The target is the roadblock dynein light chain from Dictyostelia: MNVELEESFKKIQSHKGVVGVLIINKQGSVIKSTFDQEVSLSYSKVILDMFPKAHDLLKVNDNNDELSFFRVRSKDNDIMVTPDKDFFLMVVNKINK

The starting binder is a nanobody: EVQLVESGGGLVQPGGSLRLSCTASGMISIVYFIGWYRQAPGNQRELAATINGGRSTNYADSVKGRFTISRDKNTVYLQMNSLKPEDTAVYYCHLLDISKLLNLKEYWGQGTQVTVSS

Structure prediction before any mutation:
């Protein structure tokens, strides 16, 4: 286990309002997750489907652009997905107003 | 290198208001949490309010409804209303940049004193 990865996972998970963290590799394998295995795999499939489409959206504006992250925001939730070298990181943040 | 500079602390009577400012300088990503922690003498540092790069907010139960966090570009504000003696503390601006999973960056300001007293 990469000590730095484990420390980062714990630090993000402990931040106020974070209700879930998922780390997957670029092939969709779950590396670390706060979710049950079935939920984790469902998110992984969605992330792998959404990320290329979000990237394609950027390329319509500028073909040389690179996607740094995408965020889906609802009334009570903020789901952020960001790539980082060998991984995708997903963080679910529940908003308390 | 990110630097956080707080201002706006002071002495105020119970029921009063203060507005704290935290200006972030340097290069920061948009994948972060930024907010305010506070520490009263003899106590542990505790979260008061946080806002992420997408402007999603979270508050400690003890300040919800009285404090409002907001952001304008590189400056984060904490509007503190209906202040109570229990709100007396040093308030620290805090930024957690999560854009690099194997190298998270955490920054703290020097703190600004808020004193609520008759």
């Amino acid at each position: 286990m990469n000590v730095e990865l484990e420390e980062s996972f714990k630090k993000i998970q402990s931040h106020k309002g974070v209700v879930g963290v998922l780390i997957i590799n670029k092939q969709g394998s779950v590396i670390k997750s706060t979710f049950d295995q079935e939920v984790s795999l469902s998110y992984s499939k969605v992330i792998l489907d959404m990320f290329p489409k979000a990237h394609d959206l950027l390329k319509v504006n500028d073909n040389n652009d690179e996607l740094s992250f995408f965020r889906v925001r609802s009334k009570d939730n903020d789901i952020m997905v960001t790539p980082d070298k060998d991984f995708f990181l997903m963080v679910v943040n529940k908003i308390n107003k | 290198e990110v630097q956080l500079v707080e201002s706006g602390g002071g002495l105020v009577q119970p029921g009063g208001s203060l507005r704290l400012s935290c200006t972030a300088s340097g290069m920061i990503s948009i994948v972060y949490f930024i907010g305010w922690y506070r520490q009263a003498p003899g106590n542990q540092r505790e979260l008061a309010a946080t806002i992420n790069g997408g402007r999603s907010t979270n508050y400690a139960d003890s300040v919800k409804g009285r404090f409002t966090i907001s952001r304008d570009k590189n400056t984060v504000y904490l509007q503190m209303n209906s202040l109570k003696p229990e709100d007396t503390a040093v308030y620290y601006c805090h930024l957690l940049d999560i854009s690099k999973l194997l190298n998270l960056k955490e920054y703290w300001g020097q703190g600004t004193q808020v004193t609520v007293s008759s």

Every structure and binding outcome described here comes from computation, not measurement. Residues are numbered sequentially along each chain, rather than by an antibody scheme.

The binder's CDR3 loop lies against a target helix and nearby strands, with Leu101 among hydrophobic residues and Glu106 forming a salt bridge with target Lys11. CDR1 touches target His15, Val18, Phe69 and Met80, while CDR2 hydrogen-bonds to target Arg73 and Asp78. Each design is compared with the parent sequence, the best so far, and every substitution is in the binder.

## Position 101

Does changing leucine 101 to serine make this a weaker binder? Yes, it is predicted to be far weaker. The CDR3 leucine rests against target Leu5, Ile23, Phe87 and Leu89, and its backbone hydrogen-bonds to Ser8 and Asp84. With serine, no reliable bound structure emerges. A small polar group probably cannot cover this greasy patch.

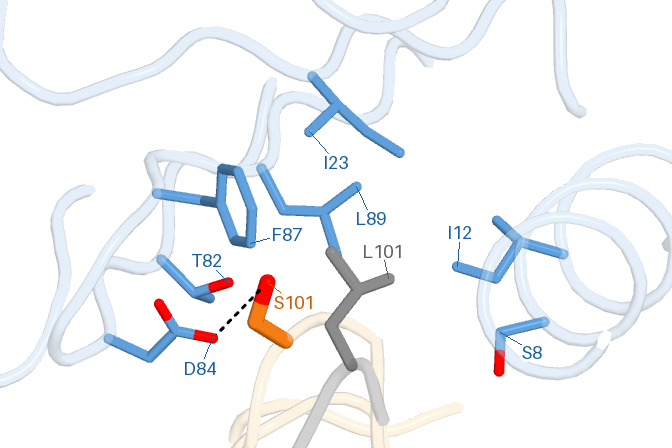
Leucine 101 to serine near target Ile23, Phe87 and Leu89, with the old side chain gray, the new one orange and target residues blue. These views use one predicted model apiece and draw its polar contacts as dashes; only those that persist from model to model count as bonds in the text.

## Position 33

Is binding preserved with phenylalanine 33 changed to methionine? No, predicted binding is greatly reduced. The CDR1 ring lies against target His15 and Val18, whereas the methionine design cannot be placed with confidence. Methionine is also hydrophobic, so the ring's flat, rigid shape may be what matters.

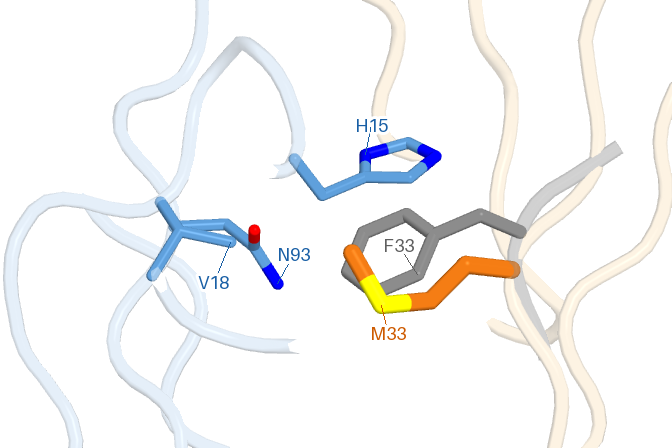
Phenylalanine 33 to methionine, with target His15, Val18 and Asn93.

## Position 104

Will changing leucine 104 to tyrosine make the design bind worse? No, it is expected to bind about equally. The CDR3 leucine meets Ser8, Lys11 and Ile12 on the target helix. Tyrosine keeps Ser8 and Lys11 but not Ile12, and binder Leu101 loses touch with target Phe87. The site seems to accept another large side chain, but the parent sequence keeps leucine.

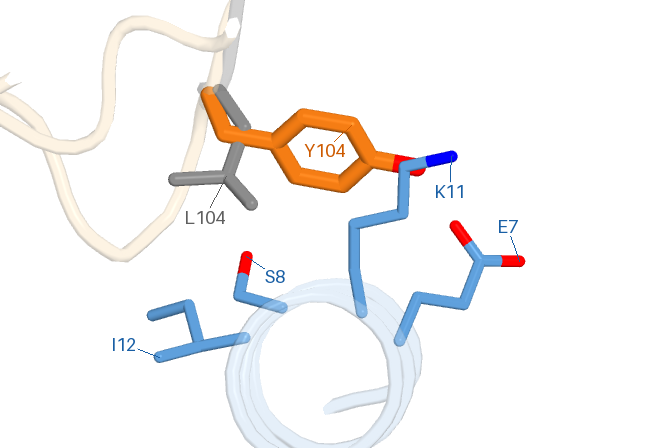
Leucine 104 to tyrosine, with target Ser8, Lys11 and Ile12.

## Position 100

What happens on changing lysine 100 to arginine? Predicted binding stays put. The CDR3 lysine only grazes target Asp84, while arginine forms a salt bridge with it. Such pairs can add little when water competes for both charges, which may apply here. Lysine stays.

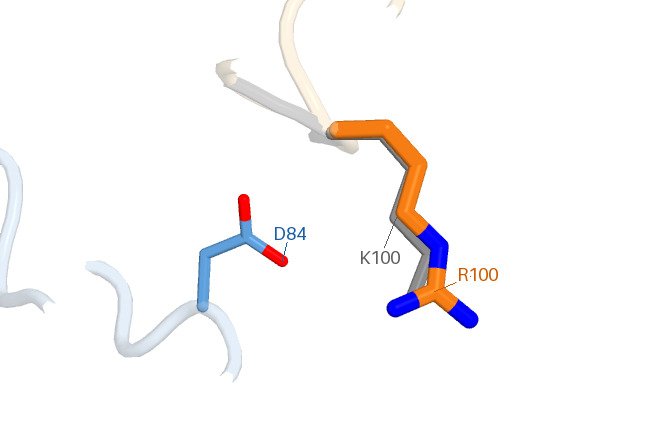
Lysine 100 to arginine, with target Asp84.

## Position 104 again

Does binding go down after changing leucine 104 to alanine? Yes, in the prediction it does. No dependable complex emerges once leucine's contacts with target Ser8, Lys11 and Ile12 are trimmed away. Since tyrosine is tolerated, the position probably needs enough bulk to reach the helix.

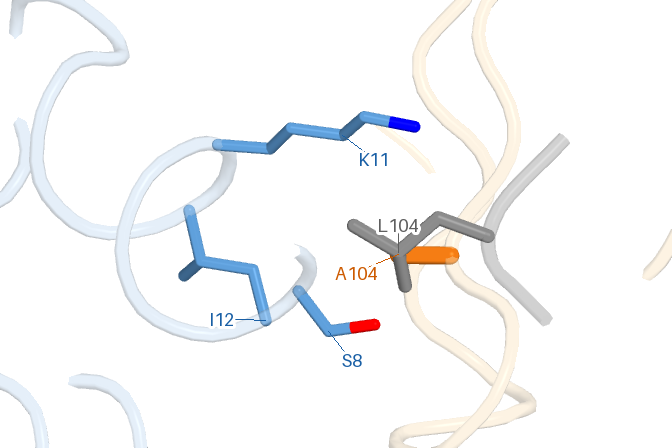
Leucine 104 to alanine, with target Ser8, Lys11 and Ile12.

## Position 30

Is isoleucine 30 to arginine good or bad for binding? Good, according to the prediction. Both side chains lie against target Phe69 from CDR1, and the new residue adds a backbone hydrogen bond to target Arg71. Arginine may suit an aromatic neighbor because it offers both a hydrocarbon stem and a flat, positive tip. This design becomes the parent sequence.

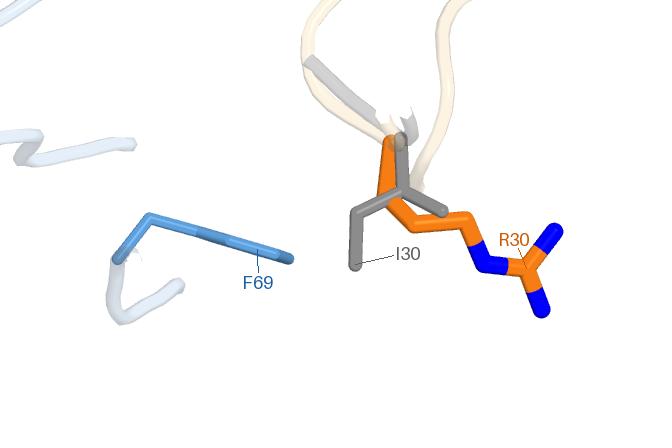
Isoleucine 30 to arginine, with target Phe69.

## Position 99

Would changing serine 99 to valine give a weaker binder? Yes, the computed result is weaker. The CDR3 serine just brushes target Asp84, and valine brushes Thr82 and Pro83 as well. These faint contacts do not explain the loss, though a branched side chain might disturb the loop. Serine stays.

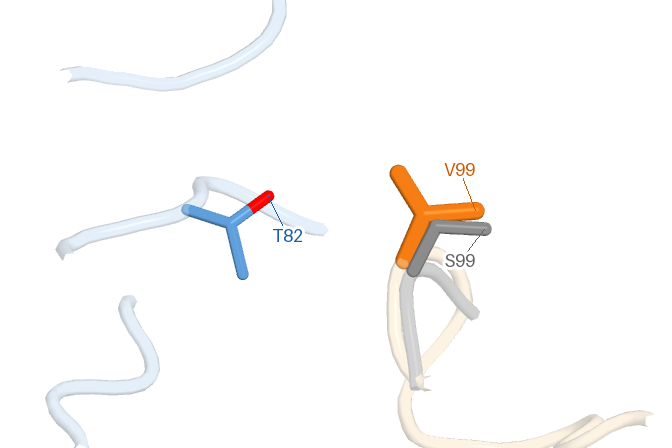
Serine 99 to valine, with target Thr82.

## Positions 59 and 101

Is binding preserved on changing both tyrosine 59 to lysine and leucine 101 to isoleucine? Yes, modelled binding is essentially preserved. In CDR2, either residue at 59 only skims target Lys16 and Asn96. Isoleucine 101 keeps the backbone hydrogen bonds and contacts with target Ile23, Phe87 and Leu89, losing Leu5 but leaning on Asp84. Similar hydrophobic bulk seems acceptable, although the two effects cannot be separated. Neither substitution is kept.

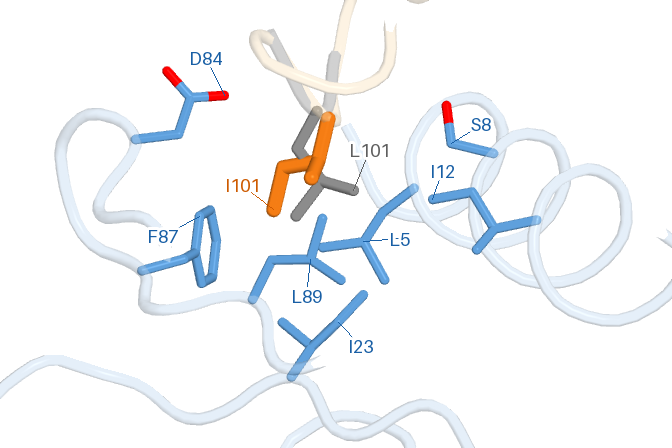
Leucine 101 to isoleucine, with target Leu5, Ile23, Asp84, Phe87 and Leu89.

## Position 58

Is the design with asparagine 58 changed to glycine going to bind worse? No, about equally, by prediction. The CDR2 asparagine rests on target Lys16 and Asn96, while glycine hardly reaches Lys16. Neighbors may compensate: binder Thr50 gains contact with Lys16, Ser56 meets target Asn93, and Thr57 hydrogen-bonds to Asn96. Binder Arg30 loses its bond to target Arg71. The parent sequence stands.

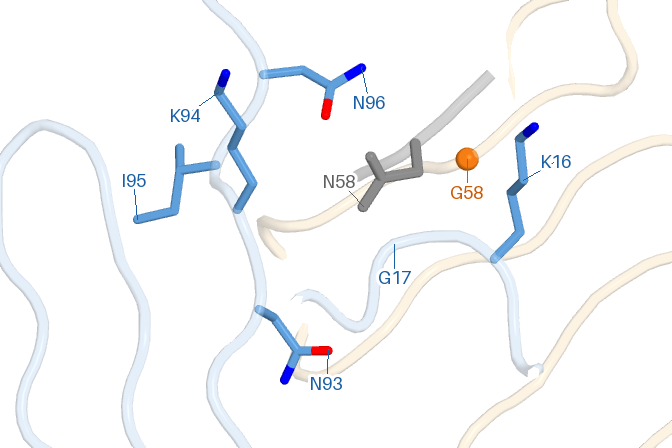
Asparagine 58 to glycine, with target Lys16, Asn93 and Asn96.

## Position 33 again

What does changing phenylalanine 33 to asparagine do? Predicted binding decreases sharply. The ring that covers target His15 and Val18 gives way to a small amide, and no trustworthy bound arrangement is found. Together with the methionine result, this suggests a need for a broad aromatic surface.

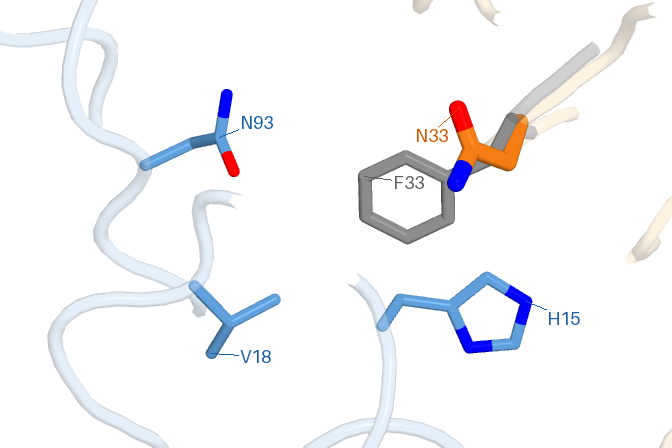
Phenylalanine 33 to asparagine, with target His15, Val18 and Asn93.

## Position 57

After changing threonine 57 to glutamine, does binding fall? No, it is predicted to rise. This CDR2 residue hydrogen-bonds through its backbone to target Asn96 both before and after, so the contacts do not clearly explain the gain. Unbranched glutamine may let the loop settle differently. It joins Arg30 in the parent sequence.

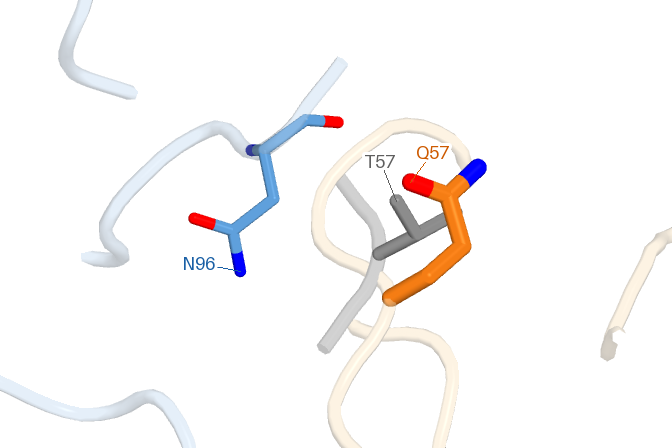
Threonine 57 to glutamine, with target Asn96.

## Position 52

Good or bad for binding: asparagine 52 to arginine? Very bad, in the model. In the current parent sequence, this CDR2 asparagine hydrogen-bonds to target His15, Asn93 and the Lys16 backbone. Arginine loses the His15 bond, keeps the others and touches Gly17, while binder Arg55 gains a backbone bond to target Asn96. The contacts alone do not account for so large a drop, but a long, positive side chain may fit poorly beside Lys16. Asparagine stays.

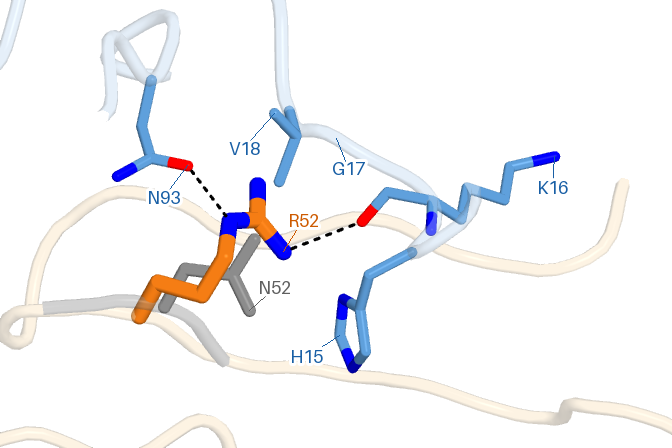
Asparagine 52 to arginine, with target His15, Lys16, Gly17 and Asn93.

## Positions 58 and 101

Does changing asparagine 58 to alanine along with leucine 101 to asparagine weaken the binder? Yes, it is predicted to be far weaker. In the parent sequence, Asn58 touches target Lys16 and Gly17 and Leu101 covers the hydrophobic patch, but the new design has no credible placement. The earlier serine result makes a polar residue at 101 the likelier cause, though neither substitution is tested alone. Both are dropped.

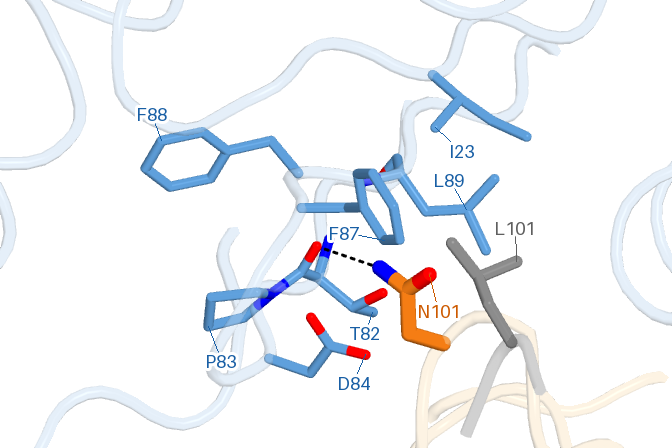
Leucine 101 to asparagine, with target Ile23, Asp84, Phe87 and Leu89.

## Positions 53 and 58

Does binding hold up on changing glycine 53 to threonine and asparagine 58 to isoleucine? No, computed binding is much reduced. In CDR2, threonine loses glycine's backbone hydrogen bond to target Arg73 and meets target Phe69, which binder Arg30 no longer touches. Isoleucine keeps the contacts with target Lys16 and Gly17, and binder Asn52 now reaches target Met80. Threonine may distort the loop, but either substitution could be responsible. Neither is kept.

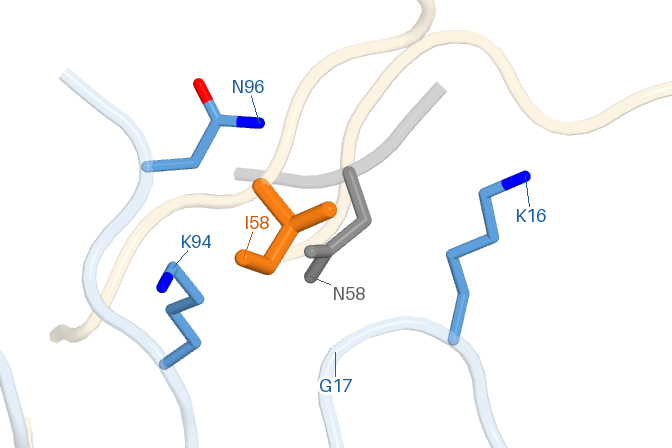
Asparagine 58 to isoleucine, with target Lys16 and Gly17.

## Positions 52 and 100

Will changing asparagine 52 to isoleucine and lysine 100 to arginine make binding worse? No, it is expected to be better. Isoleucine gives up asparagine's hydrogen bonds and nestles against target His15, Gly17 and Asn93. Arg100, like lysine, only grazes target Asp84. Binder Arg55 gains a backbone bond to target Asn96, and binder Leu102 leaves target Glu4.

Arg100 alone made little difference in an earlier parent sequence, which points to a snug, uncharged fit at 52, though isoleucine is not tested alone. Both substitutions enter the parent sequence.

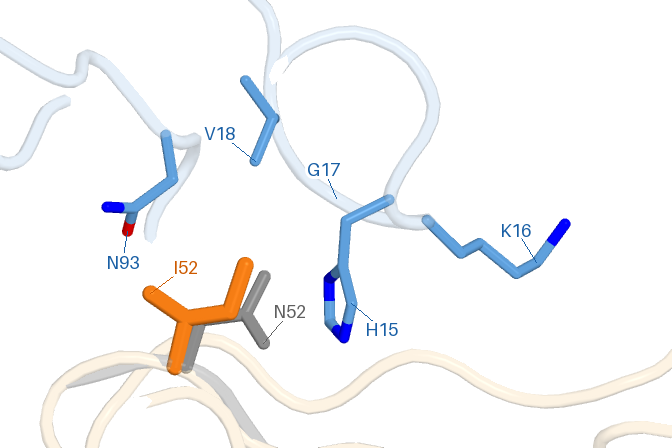
Asparagine 52 to isoleucine, with target His15, Gly17 and Asn93.

## Position 58 again

What happens when we change asparagine 58 to glutamine? Predicted binding decreases. Asparagine now rests on target Lys16, and the longer glutamine reaches Gly17 too. That added contact does not explain the loss. Since glycine was tolerated earlier, extra length may be awkward here. Asparagine stays.

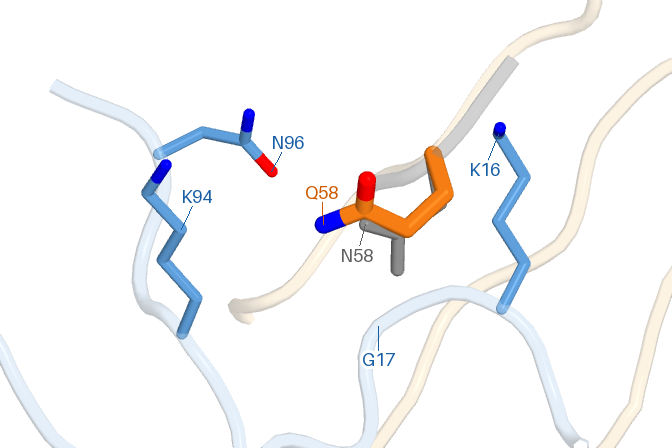
Asparagine 58 to glutamine, with target Lys16 and Gly17.

## What this target wants

The best design carries Arg30, Ile52, Gln57 and Arg100. It has a confidently modelled interface and is predicted to bind far better than the start: EVQLVESGGGLVQPGGSLRLSCTASGMISRVYFIGWYRQAPGNQRELAATIIGGRSQNYADSVKGRFTISRDKNTVYLQMNSLKPEDTAVYYCHLLDISRLLNLKEYWGQGTQVTVSS

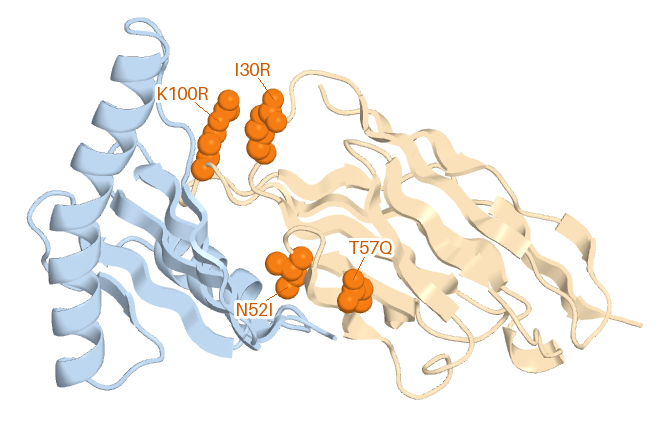
The final complex, with the target pale blue, the binder pale orange and side chains that differ from the start as orange spheres.

The predictions favor keeping three binder anchors. Position 101 wants leucine or similar hydrophobic bulk against target Ile23, Phe87 and Leu89. Position 33 wants its aromatic ring against target His15 and Val18. Position 104 wants a large side chain along target Ser8 and Lys11.

Around these, they favor arginine at binder position 30 against target Phe69, although its bond to Arg71 is absent from the final model. They also favor glutamine at 57 beside target Asn96 and, probably, isoleucine at 52 against target His15, Gly17 and Asn93. Lysine and arginine appear interchangeable at 100, and keeping Gly53 is the cautious choice.

The predictions argue against small polar residues at 101, methionine or asparagine at 33, alanine at 104, arginine at 52, valine at 99 and glutamine at 58.